# Editing a nanobody against the type VI secretion tube protein Hcp

The target was Hcp, the type VI secretion system tube protein, from Myxococcota.

Target sequence: MQNIFWEIDGIKGESTSAQGKDMIELLSFSHGVAMPLTAGPSNTSRASGRCVHNDFTITKYLDIASPTLNLKCCGGEDIKSMKVHIWKADVAGAPHKYMTYTFDSCIITSVSVTGGGDQPIETITFGYKKVTWDYAQQKQEAPGGAKGKSSASFSVEENKGK

Starting nanobody (VHH), numbered sequentially along the chain: QVQLQESGGGLVQAGGSLRLSCAASGSTGTFDLMGWYRQAPGKQRELVAHSYPKVEPYYADSVKGRFTISRDNAKNTVYLQMNSLKPEDTAVYYCNADTDDYTDPDSDYWGQGTQVTVSS

Modelled complex:
């Protein structure tokens, strides 16, 4: 069952899933951040790099959102907010919101489509000015145990995190 | 800081109804997950129902069709309407809520519980 949903301000998808109604169902995603190290051999020069944020990459089937996503890419239009919601089932089968990415001030940087099989598959990338990682650990036993939550954010524009 | 207070428990005959309420107080942001758990004597605490915003509520199989969870976000309150009550529903019912402020590592809040007793 689909567990990854892309929520885009102003753009609806086709999902009928309880966890992501009217959102875009994703097949996969990929993302990374990296701190380049300086080339010098000195200890003092080593950590001066600026973090590189890769575009967030998703794959999805062609759907009702596809024409709008193409147009947004063509125009380089700013999209105020996007979220990628990742769900899983707990031991009782109840839905658990495992991880949420929140992206502010996004631009669709590429849209490519591959056809020839069953449904066409699109690969889409987007950049952002700010990312927030919100993680919620599933409780191990019966409900009522200690929770595990972790969050961080980083503004690429300001080169600041928290 | 955040306190959850349950109310509406009590003694009821089988087949009857009760409506539980849980109000949040203190310094609060918006709540993401709100739900109800119960613990019968000698048993582990179990999930009864929970609700994420904009998501269809989840219900344990044992209460589907009889219980309904609802939220009033303006009042930071969650409700559990319990209909067609059975003696096996007898338990202490606990309210649980998580805020959407993930910068607070202890954003998983619990109430003190309210007793529901269903007589045969």
């Amino acid at each position: 069952m689909q567990n990854i949903f892309w929520e885009i301000d102003g753009i609806k998808g086709e999902s009928t899933s309880a966890q992501g109604k009217d959102m875009i169902e994703l097949l996969s995603f990929s993302h990374g951040v990296a701190m380049p190290l300086t080339a010098g051999p000195s200890n003092t020069s080593r950590a001066s790099g600026r973090c590189v944020h890769n575009d967030f990459t998703i794959t999805k089937y062609l759907d009702i959102a596809s024409p709008t996503l193409n147009l947004k890419c063509c125009g380089g239009e700013d999209i105020k907010s996007m979220k990628v919601h990742i769900w899983k089932a707990d031991v009782a089968g109840a839905p658990h919101k495992y991880m949420t990415y929140t992206f502010d001030s996004c631009i669709i940087t590429s849209v490519s489509v591959t056809g020839g099989g069953d449904q066409p598959i699109e690969t889409i990338t987007f950049g952002y000015k700010k990312v927030t990682w919100d993680y919620a650990q599933q409780k191990q036993e019966a409900p009522g145990g200690a929770k595990g939550k972790s969050s961080a954010s980083f503004s690429v524009e300001e080169n600041k995190g928290k | 800081q955040v306190q959850l207070q349950e109310s509406g428990g009590g003694l009821v005959q089988a087949g009857g109804s009760l409506r539980l309420s849980c109000a949040a107080s203190g310094s609060t942001g918006t709540f993401d997950l709100m739900g109800w758990y119960r613990q019968a004597p000698g048993k582990q605490r179990e999930l009864v129902a929970h609700s994420y915003p904009k998501v269809e509520p989840y219900y344990a199989d044992s209460v589907k069709g009889r219980f309904t969870i609802s939220r009033d976000n303006a009042k930071n309150t969650v409700y559990l309407q319990m209909n067609s009550l059975k003696p096996e529903d007898t338990a202490v019912y606990y309210c649980n809520a998580d805020t959407d402020d993930y910068t607070d590592p202890d954003s998983d809040y619990w109430g003190q519980g309210t007793q529901v007793t269903v007589s045969s």

All structures and binding effects described here were predicted by computation, and none was measured.

## The CDR2 and CDR3 contact patches

Variant 1, His50→Phe/Tyr52→Phe/Pro105→Trp, was predicted to destabilize the complex greatly relative to the starting design. In the binder's CDR2, His50 had rested against target Pro95, while Tyr52 had lain against target Trp87 and Lys97 and hydrogen-bonded to the Lys97 backbone. Pro105 in CDR3 had only grazed target Lys147. Phenylalanine lacks the hydroxyl for that hydrogen bond, a plausible cost, but the variant could not be placed reliably and no edit could be singled out. The starting design remained the current lead.

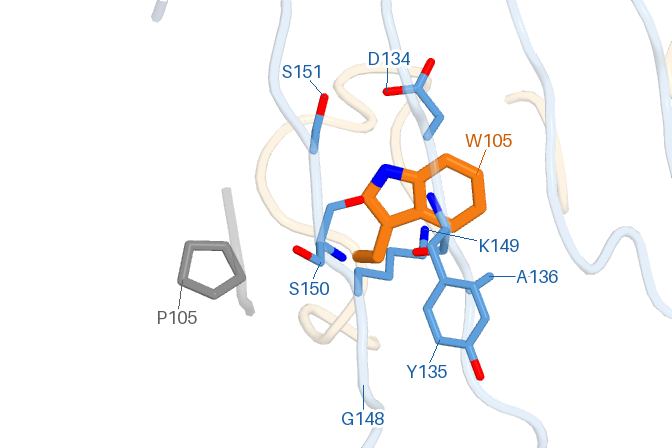
Pro105→Trp laid onto the starting pose near target Tyr135, Lys149 and Ser151, with the old side chain gray, the new one orange and target residues blue. Only one of the repeated predictions is pictured each time, with dashes for its possible hydrogen bonds; a bond that most other predictions lack is treated as absent in the text.

Variant 2, Tyr58→His/Asp98→Gly/Asp108→Ile, was computed to be strongly unfavorable and was discarded. Tyr58 in CDR2 had covered target Ala94 and Pro95. In CDR3, Asp98 had formed a salt bridge with target Lys149, and Asp108 another with target Lys139. No dependable binding mode emerged, possibly because the edits shrank a packing surface while removing charges that had complemented the target's lysines.

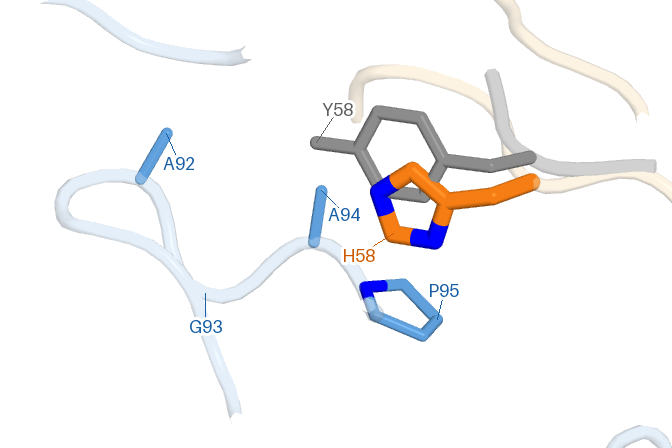
Tyr58→His beside target Ala92, Gly93, Ala94 and Pro95.

For variant 3, Thr99→Ile/Tyr102→Asn/Ser107→Ala, the predicted effect was about neutral, and the current lead was kept. These CDR3 edits lost the hydrogen bonds from Ser107 and the Thr99 backbone to target Lys149. Whereas Tyr102 had lain along target Asp134, Tyr135 and Lys149, Asn102 met target Lys162 in a shifted pose. Binder Lys54 gained a salt bridge with target Glu7 and binder Asn96 reached target Lys139, although binder Asp100 approached the like-charged target Asp134. The gains may have offset the losses, so an unchanged outcome did not show that the original contacts were idle.

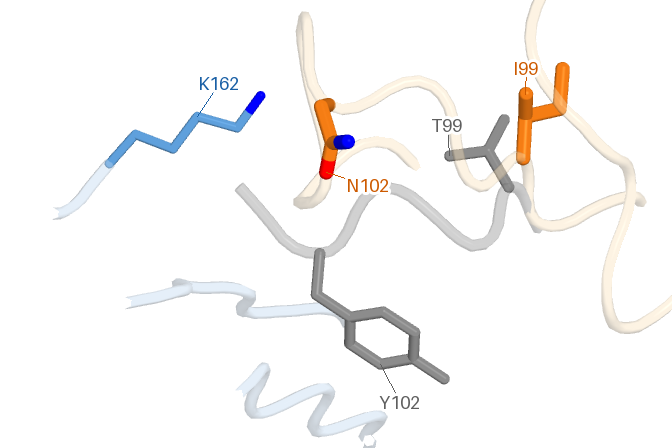
Tyr102→Asn and Thr99→Ile with target Lys162, the old binder laid onto the new pose.

Variant 4, Tyr52→Thr/Tyr58→Phe/Asp108→Glu, had a large negative predicted effect and was dropped. Threonine was probably too short to replace the binder's Tyr52 against target Trp87 and Lys97. The other edits were milder, retaining a ring at the position facing target Pro95 and an acid at the one facing target Lys139. Without a trustworthy model of the complex, however, their contributions remained unknown.

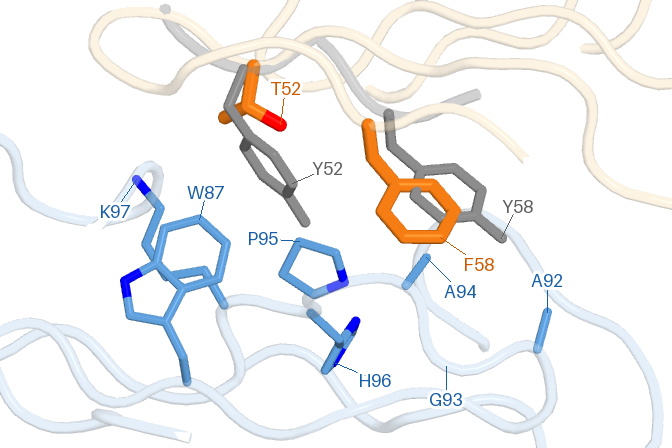
Tyr58→Phe and Tyr52→Thr near target Trp87, Ala94, Pro95 and Lys97.

Variant 5, Tyr52→Val/Val55→Trp/Asp106→Gln, was predicted to destabilize the complex severely and was set aside. Binder Val55 had fitted against target Gln19 and Trp87, sharing the tryptophan with Tyr52, and binder Asp106 had touched target Lys147. The variant had no well-defined bound position. A large ring at position 55 apparently did not make up for the one lost at 52, and it may have crowded the site.

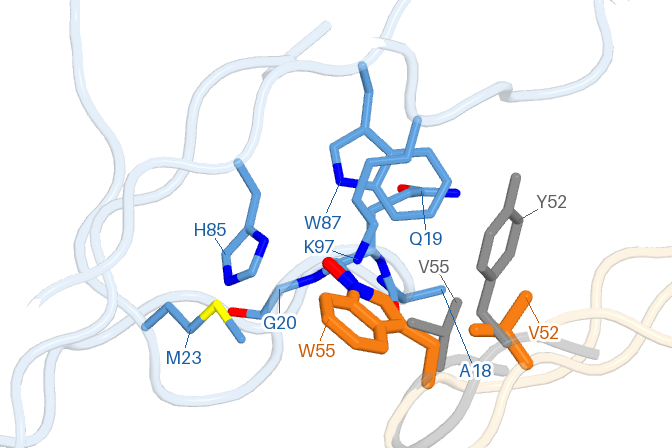
Val55→Trp and Tyr52→Val among target Ala18, Gln19, Trp87 and Lys97.

## Charged residues at the rim

Variant 6, Asp106→Ala, was computed to be neither favorable nor unfavorable and was not retained. The shorter side chain lost contact with target Lys147, while neighboring binder Ser107 settled against target Lys149. The aspartate had formed no salt bridge, which may explain why its charge was dispensable.

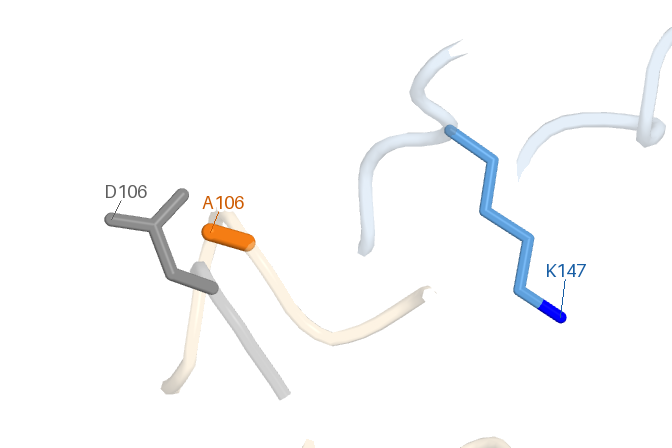
Asp106→Ala with target Lys147.

Variant 7, Glu56→Asp, left predicted stability essentially unchanged. This CDR2 residue kept its contact with target Ala18 and gained a salt bridge with target Lys21. Exposed ion pairs often contribute little because water already solvates both partners well, and that may have applied here. The current lead kept Glu56.

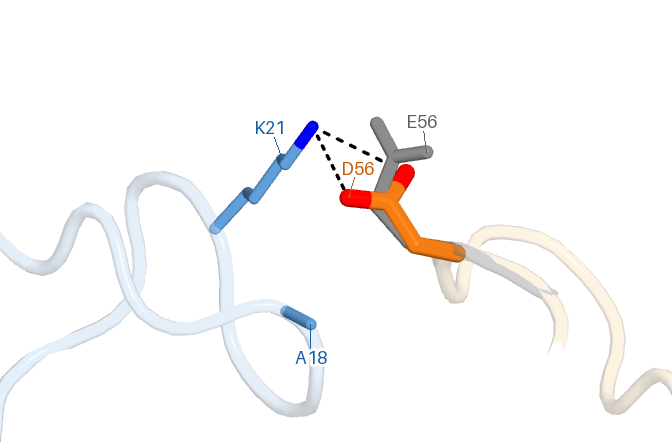
Glu56→Asp beside target Ala18 and Lys21.

The predicted effect of variant 8, Lys54→Arg, was negligible. Binder Lys54 had only brushed target Ala18, and arginine found no lasting partner. Exchanging one positive side chain for another at the edge of CDR2 presumably altered little that the target encountered, and the edit was not carried forward.

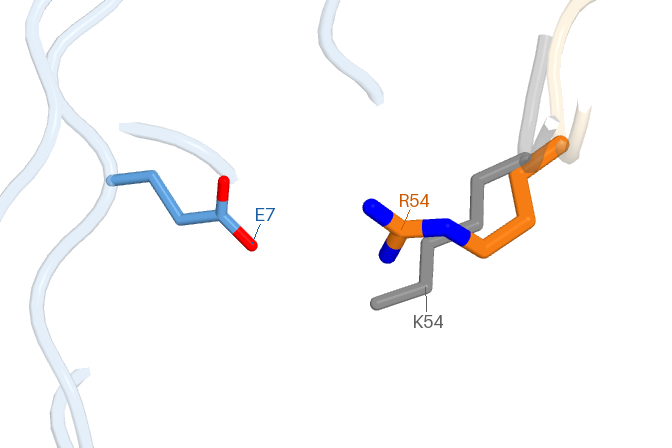
Lys54→Arg with target Glu7.

## Residues facing the target's strands

Variant 9, Tyr52→Glu/Tyr102→Arg/Asp108→Glu, was computed to be highly unfavorable and was rejected. It removed the binder's aromatic rings from target Trp87 and Tyr135 and lengthened the acid facing target Lys139. Glutamate near target Lys97 and arginine near target Asp134 might appear complementary, yet no reliable complex was obtained. Flexible charged groups may have been poor substitutes for flat packing surfaces, although the edits were not separated.

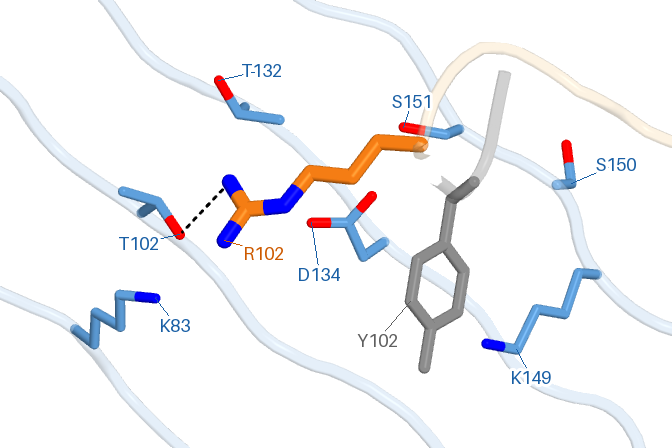
Tyr102→Arg near target Thr132, Asp134, Lys149 and Ser151.

For variant 10, Tyr52→Val/Val55→Thr/Thr103→Ser, the predicted effect was strongly negative, so the current lead stood. Thr103 in CDR3 had made only glancing contact with target Ser151, whereas both CDR2 residues had pressed against target Trp87. Losing a ring and adding polarity beside that tryptophan seemed the likelier cause, but the variant's placement was too uncertain to confirm it.

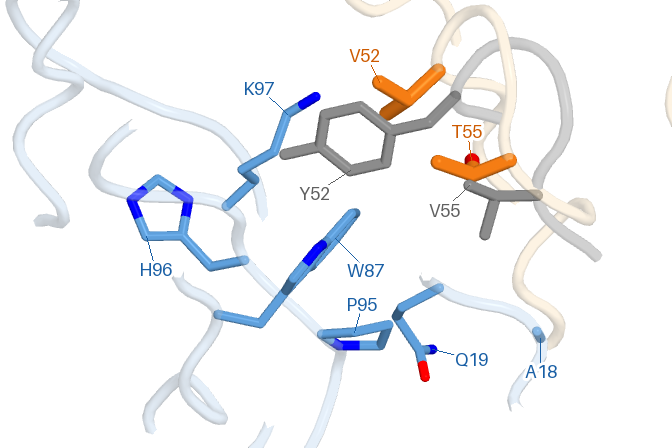
Val55→Thr and Tyr52→Val near target Gln19, Trp87 and Lys97.

Variant 11, Tyr52→Leu, was predicted to destabilize the complex greatly and was discarded. Here a change at binder position 52 was by itself enough to leave no credible bound arrangement. Leucine is hydrophobic, but it offers neither a flat ring for target Trp87 and Lys97 nor a hydroxyl for the Lys97 backbone. Which feature mattered more was unresolved, but loss of this tyrosine could have accounted for the earlier variants that replaced it.

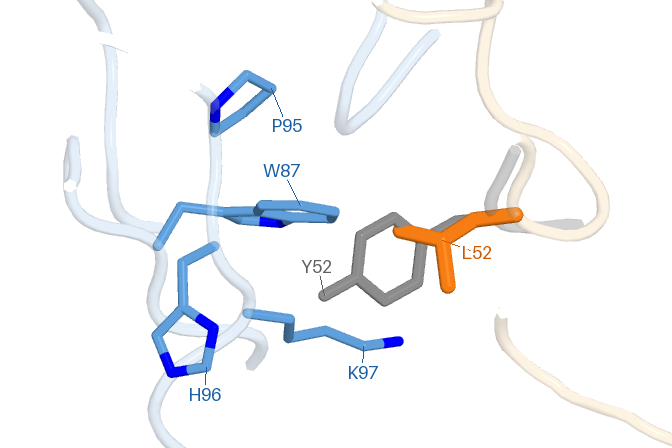
Tyr52→Leu beside target Trp87, Pro95, His96 and Lys97.

Variant 12, Asp106→Tyr, was computed to be roughly neutral and was not adopted. Like alanine before it, tyrosine gave up the contact with target Lys147 and made no persistent new one. Tolerance of both a small and a large side chain suggested that this CDR3 position contributed little to the interface.

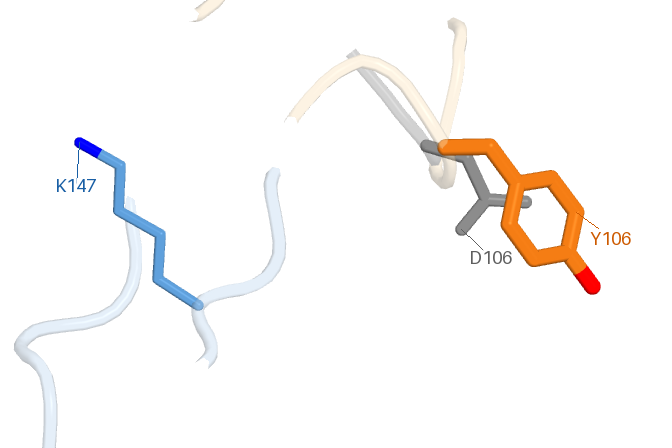
Asp106→Tyr with target Lys147.

Variant 13, Tyr58→Val/Asp106→Leu/Asp108→Pro, had a large negative predicted effect and was dropped. It removed the ring that had covered target Ala94 and Pro95 and the acid that had paired with target Lys139. Proline also restricts the backbone and might have distorted the end of CDR3. No secure pose was available to check this, but the tolerance of binder position 106 pointed toward the other edits.

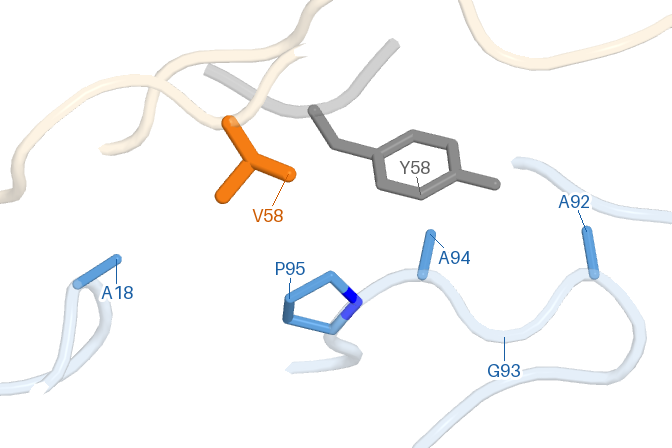
Tyr58→Val near target Ala18, Ala94 and Pro95.

Variant 14, Tyr102→Phe, was predicted neither to stabilize nor to destabilize the complex appreciably. Phenylalanine preserved the packing against target Asp134, Tyr135 and Lys149 and also touched target Ser151. The ring thus appeared sufficient at this CDR3 position without its hydroxyl. The current lead retained tyrosine.

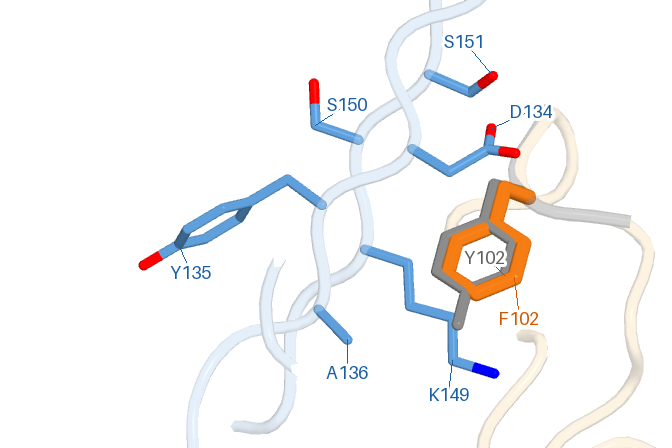
Tyr102→Phe among target Asp134, Tyr135, Lys149 and Ser151.

## The base of CDR3

Variant 15, Asp108→Asn, was predicted to stabilize the complex greatly and became the current lead. Aspartate had formed a salt bridge with target Lys139 and leaned on target Lys147. Asparagine, similar in size but uncharged, hydrogen-bonded to Lys139 and lay against it and target Gly145. Elsewhere, binder Asp32 gained a salt bridge with target Lys149, and the binder's framework Tyr37 met target Gly144 and hydrogen-bonded to its backbone.

An amide is less costly to shield from water than a carboxylate, so it may have let the target's glycine-rich loop sit closer while still satisfying Lys139. Isoleucine, glutamate and proline had not offered that combination of neutrality and hydrogen bonding, although each had appeared only alongside other edits.

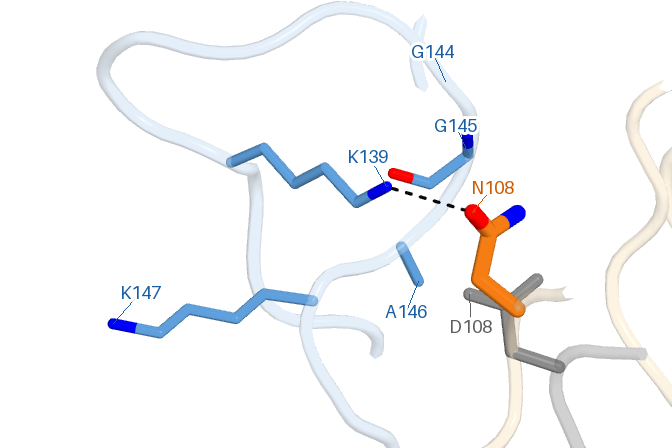
Asp108→Asn beside target Lys139, Gly144, Gly145 and Lys147.

## CDR1 and the neighboring CDR2

Variant 16, Asp32→Ile/His50→Phe/Tyr58→Gln, was computed to be strongly unfavorable against the current lead, which now carried Asn108, and was discarded. Isoleucine in CDR1 could not maintain the salt bridges from Asp32 to target Lys97 and Lys149, and the other edits altered the binder's rings around target Pro95. Either disruption could have mattered, and the bound geometry was too uncertain to distinguish them.

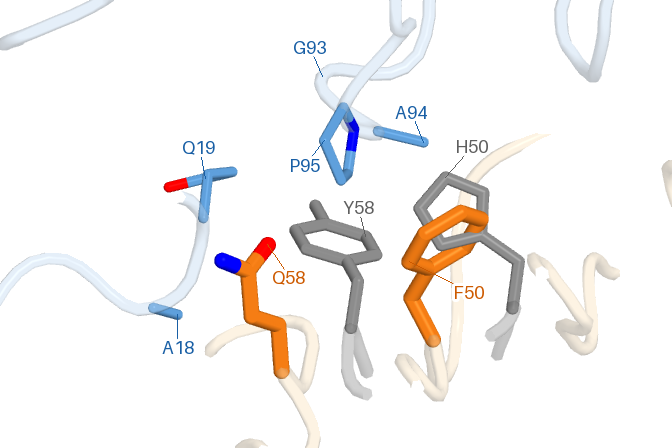
Tyr58→Gln and His50→Phe near target Gly93, Ala94 and Pro95.

For variant 17, Asp32→Glu/Pro53→Leu/Lys54→Gly, the predicted effect was positive, and all three edits joined Asn108 in the current lead. Glutamate kept the salt bridges with target Lys97 and Lys149, while binder positions 53 and 54 had no sustained target contact before or after. The contacts therefore did not explain the gain. A longer reach to the lysines or an altered CDR2 backbone was possible, but no single edit could be credited.

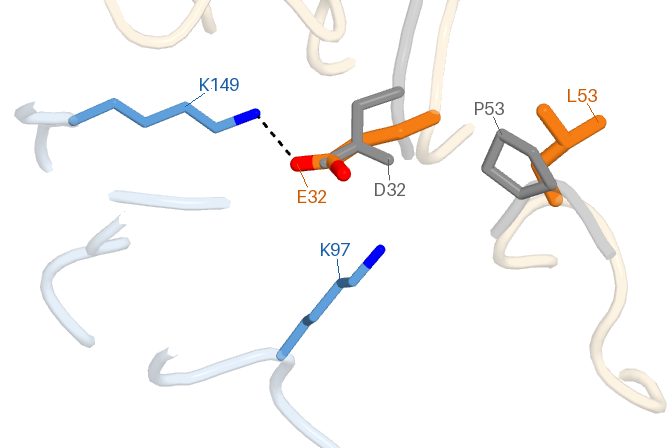
Asp32→Glu and Pro53→Leu with target Lys97 and Lys149.

Variant 18, Gly29→Ala, had no appreciable predicted effect and was not kept. This CDR1 position did not engage the target in either form, so the added methyl group presumably had nothing to act on.

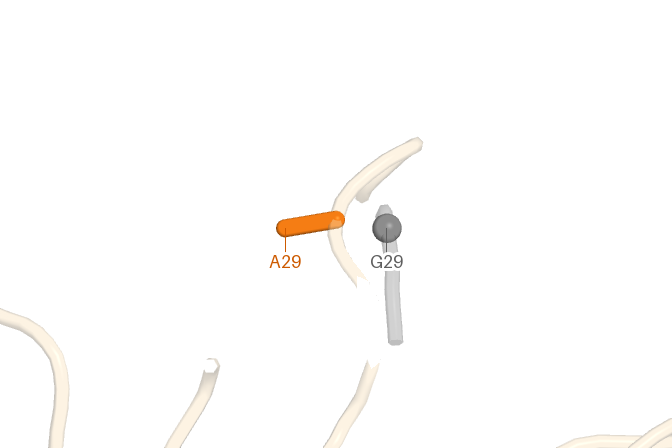
Gly29→Ala, with no target residue close enough to be drawn.

## The interface as a whole

The best design overall was variant 17, which carried Asp32→Glu/Pro53→Leu/Lys54→Gly/Asp108→Asn relative to the start. Its complex was modelled with confidence and was computed to be far more favorable than the starting one.

Final sequence: QVQLQESGGGLVQAGGSLRLSCAASGSTGTFELMGWYRQAPGKQRELVAHSYLGVEPYYADSVKGRFTISRDNAKNTVYLQMNSLKPEDTAVYYCNADTDDYTDPDSNYWGQGTQVTVSS

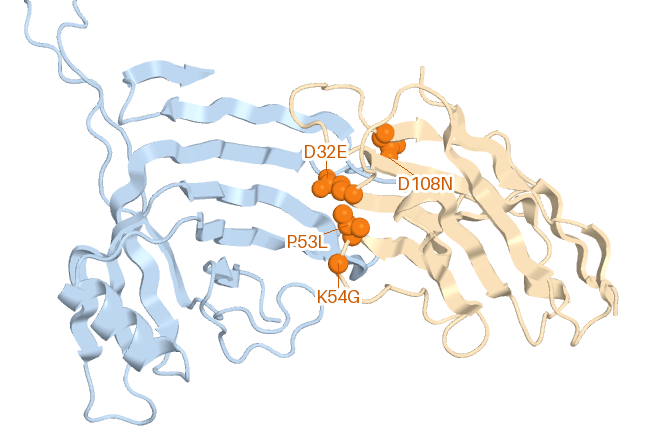
The whole final complex, with the target pale blue, the binder pale orange and the side chains that differ from the start as orange spheres.

The predictions favored a binder that combined aromatic packing with well-placed partners for Hcp's lysines. The clearest preferences, each isolated by a single edit, were tyrosine at binder position 52, against target Trp87 and Lys97, and a neutral amide at 108, beside target Lys139 and Gly145. In the final model, the target stretch from Pro143 to Ala146 was also held by binder Asn96 and Asp98 and by framework Tyr37, Arg45 and Trp110. At binder position 102, either tyrosine or phenylalanine suited the surface around target Tyr135.

Less directly, since the evidence came from combined edits, the predictions favored keeping acids at binder positions 32 and 98, the first for target Lys97 and both for target Lys149. The same held for binder His50 and Tyr58 around target Pro95, and for a compact hydrophobic residue at 55 beside target Trp87. Single edits at binder positions 29, 54, 56 and 106 made little difference. The predictions argued against replacing Tyr52, against stripping packing and charge contacts together, and against assuming that every target lysine is best met by an acid.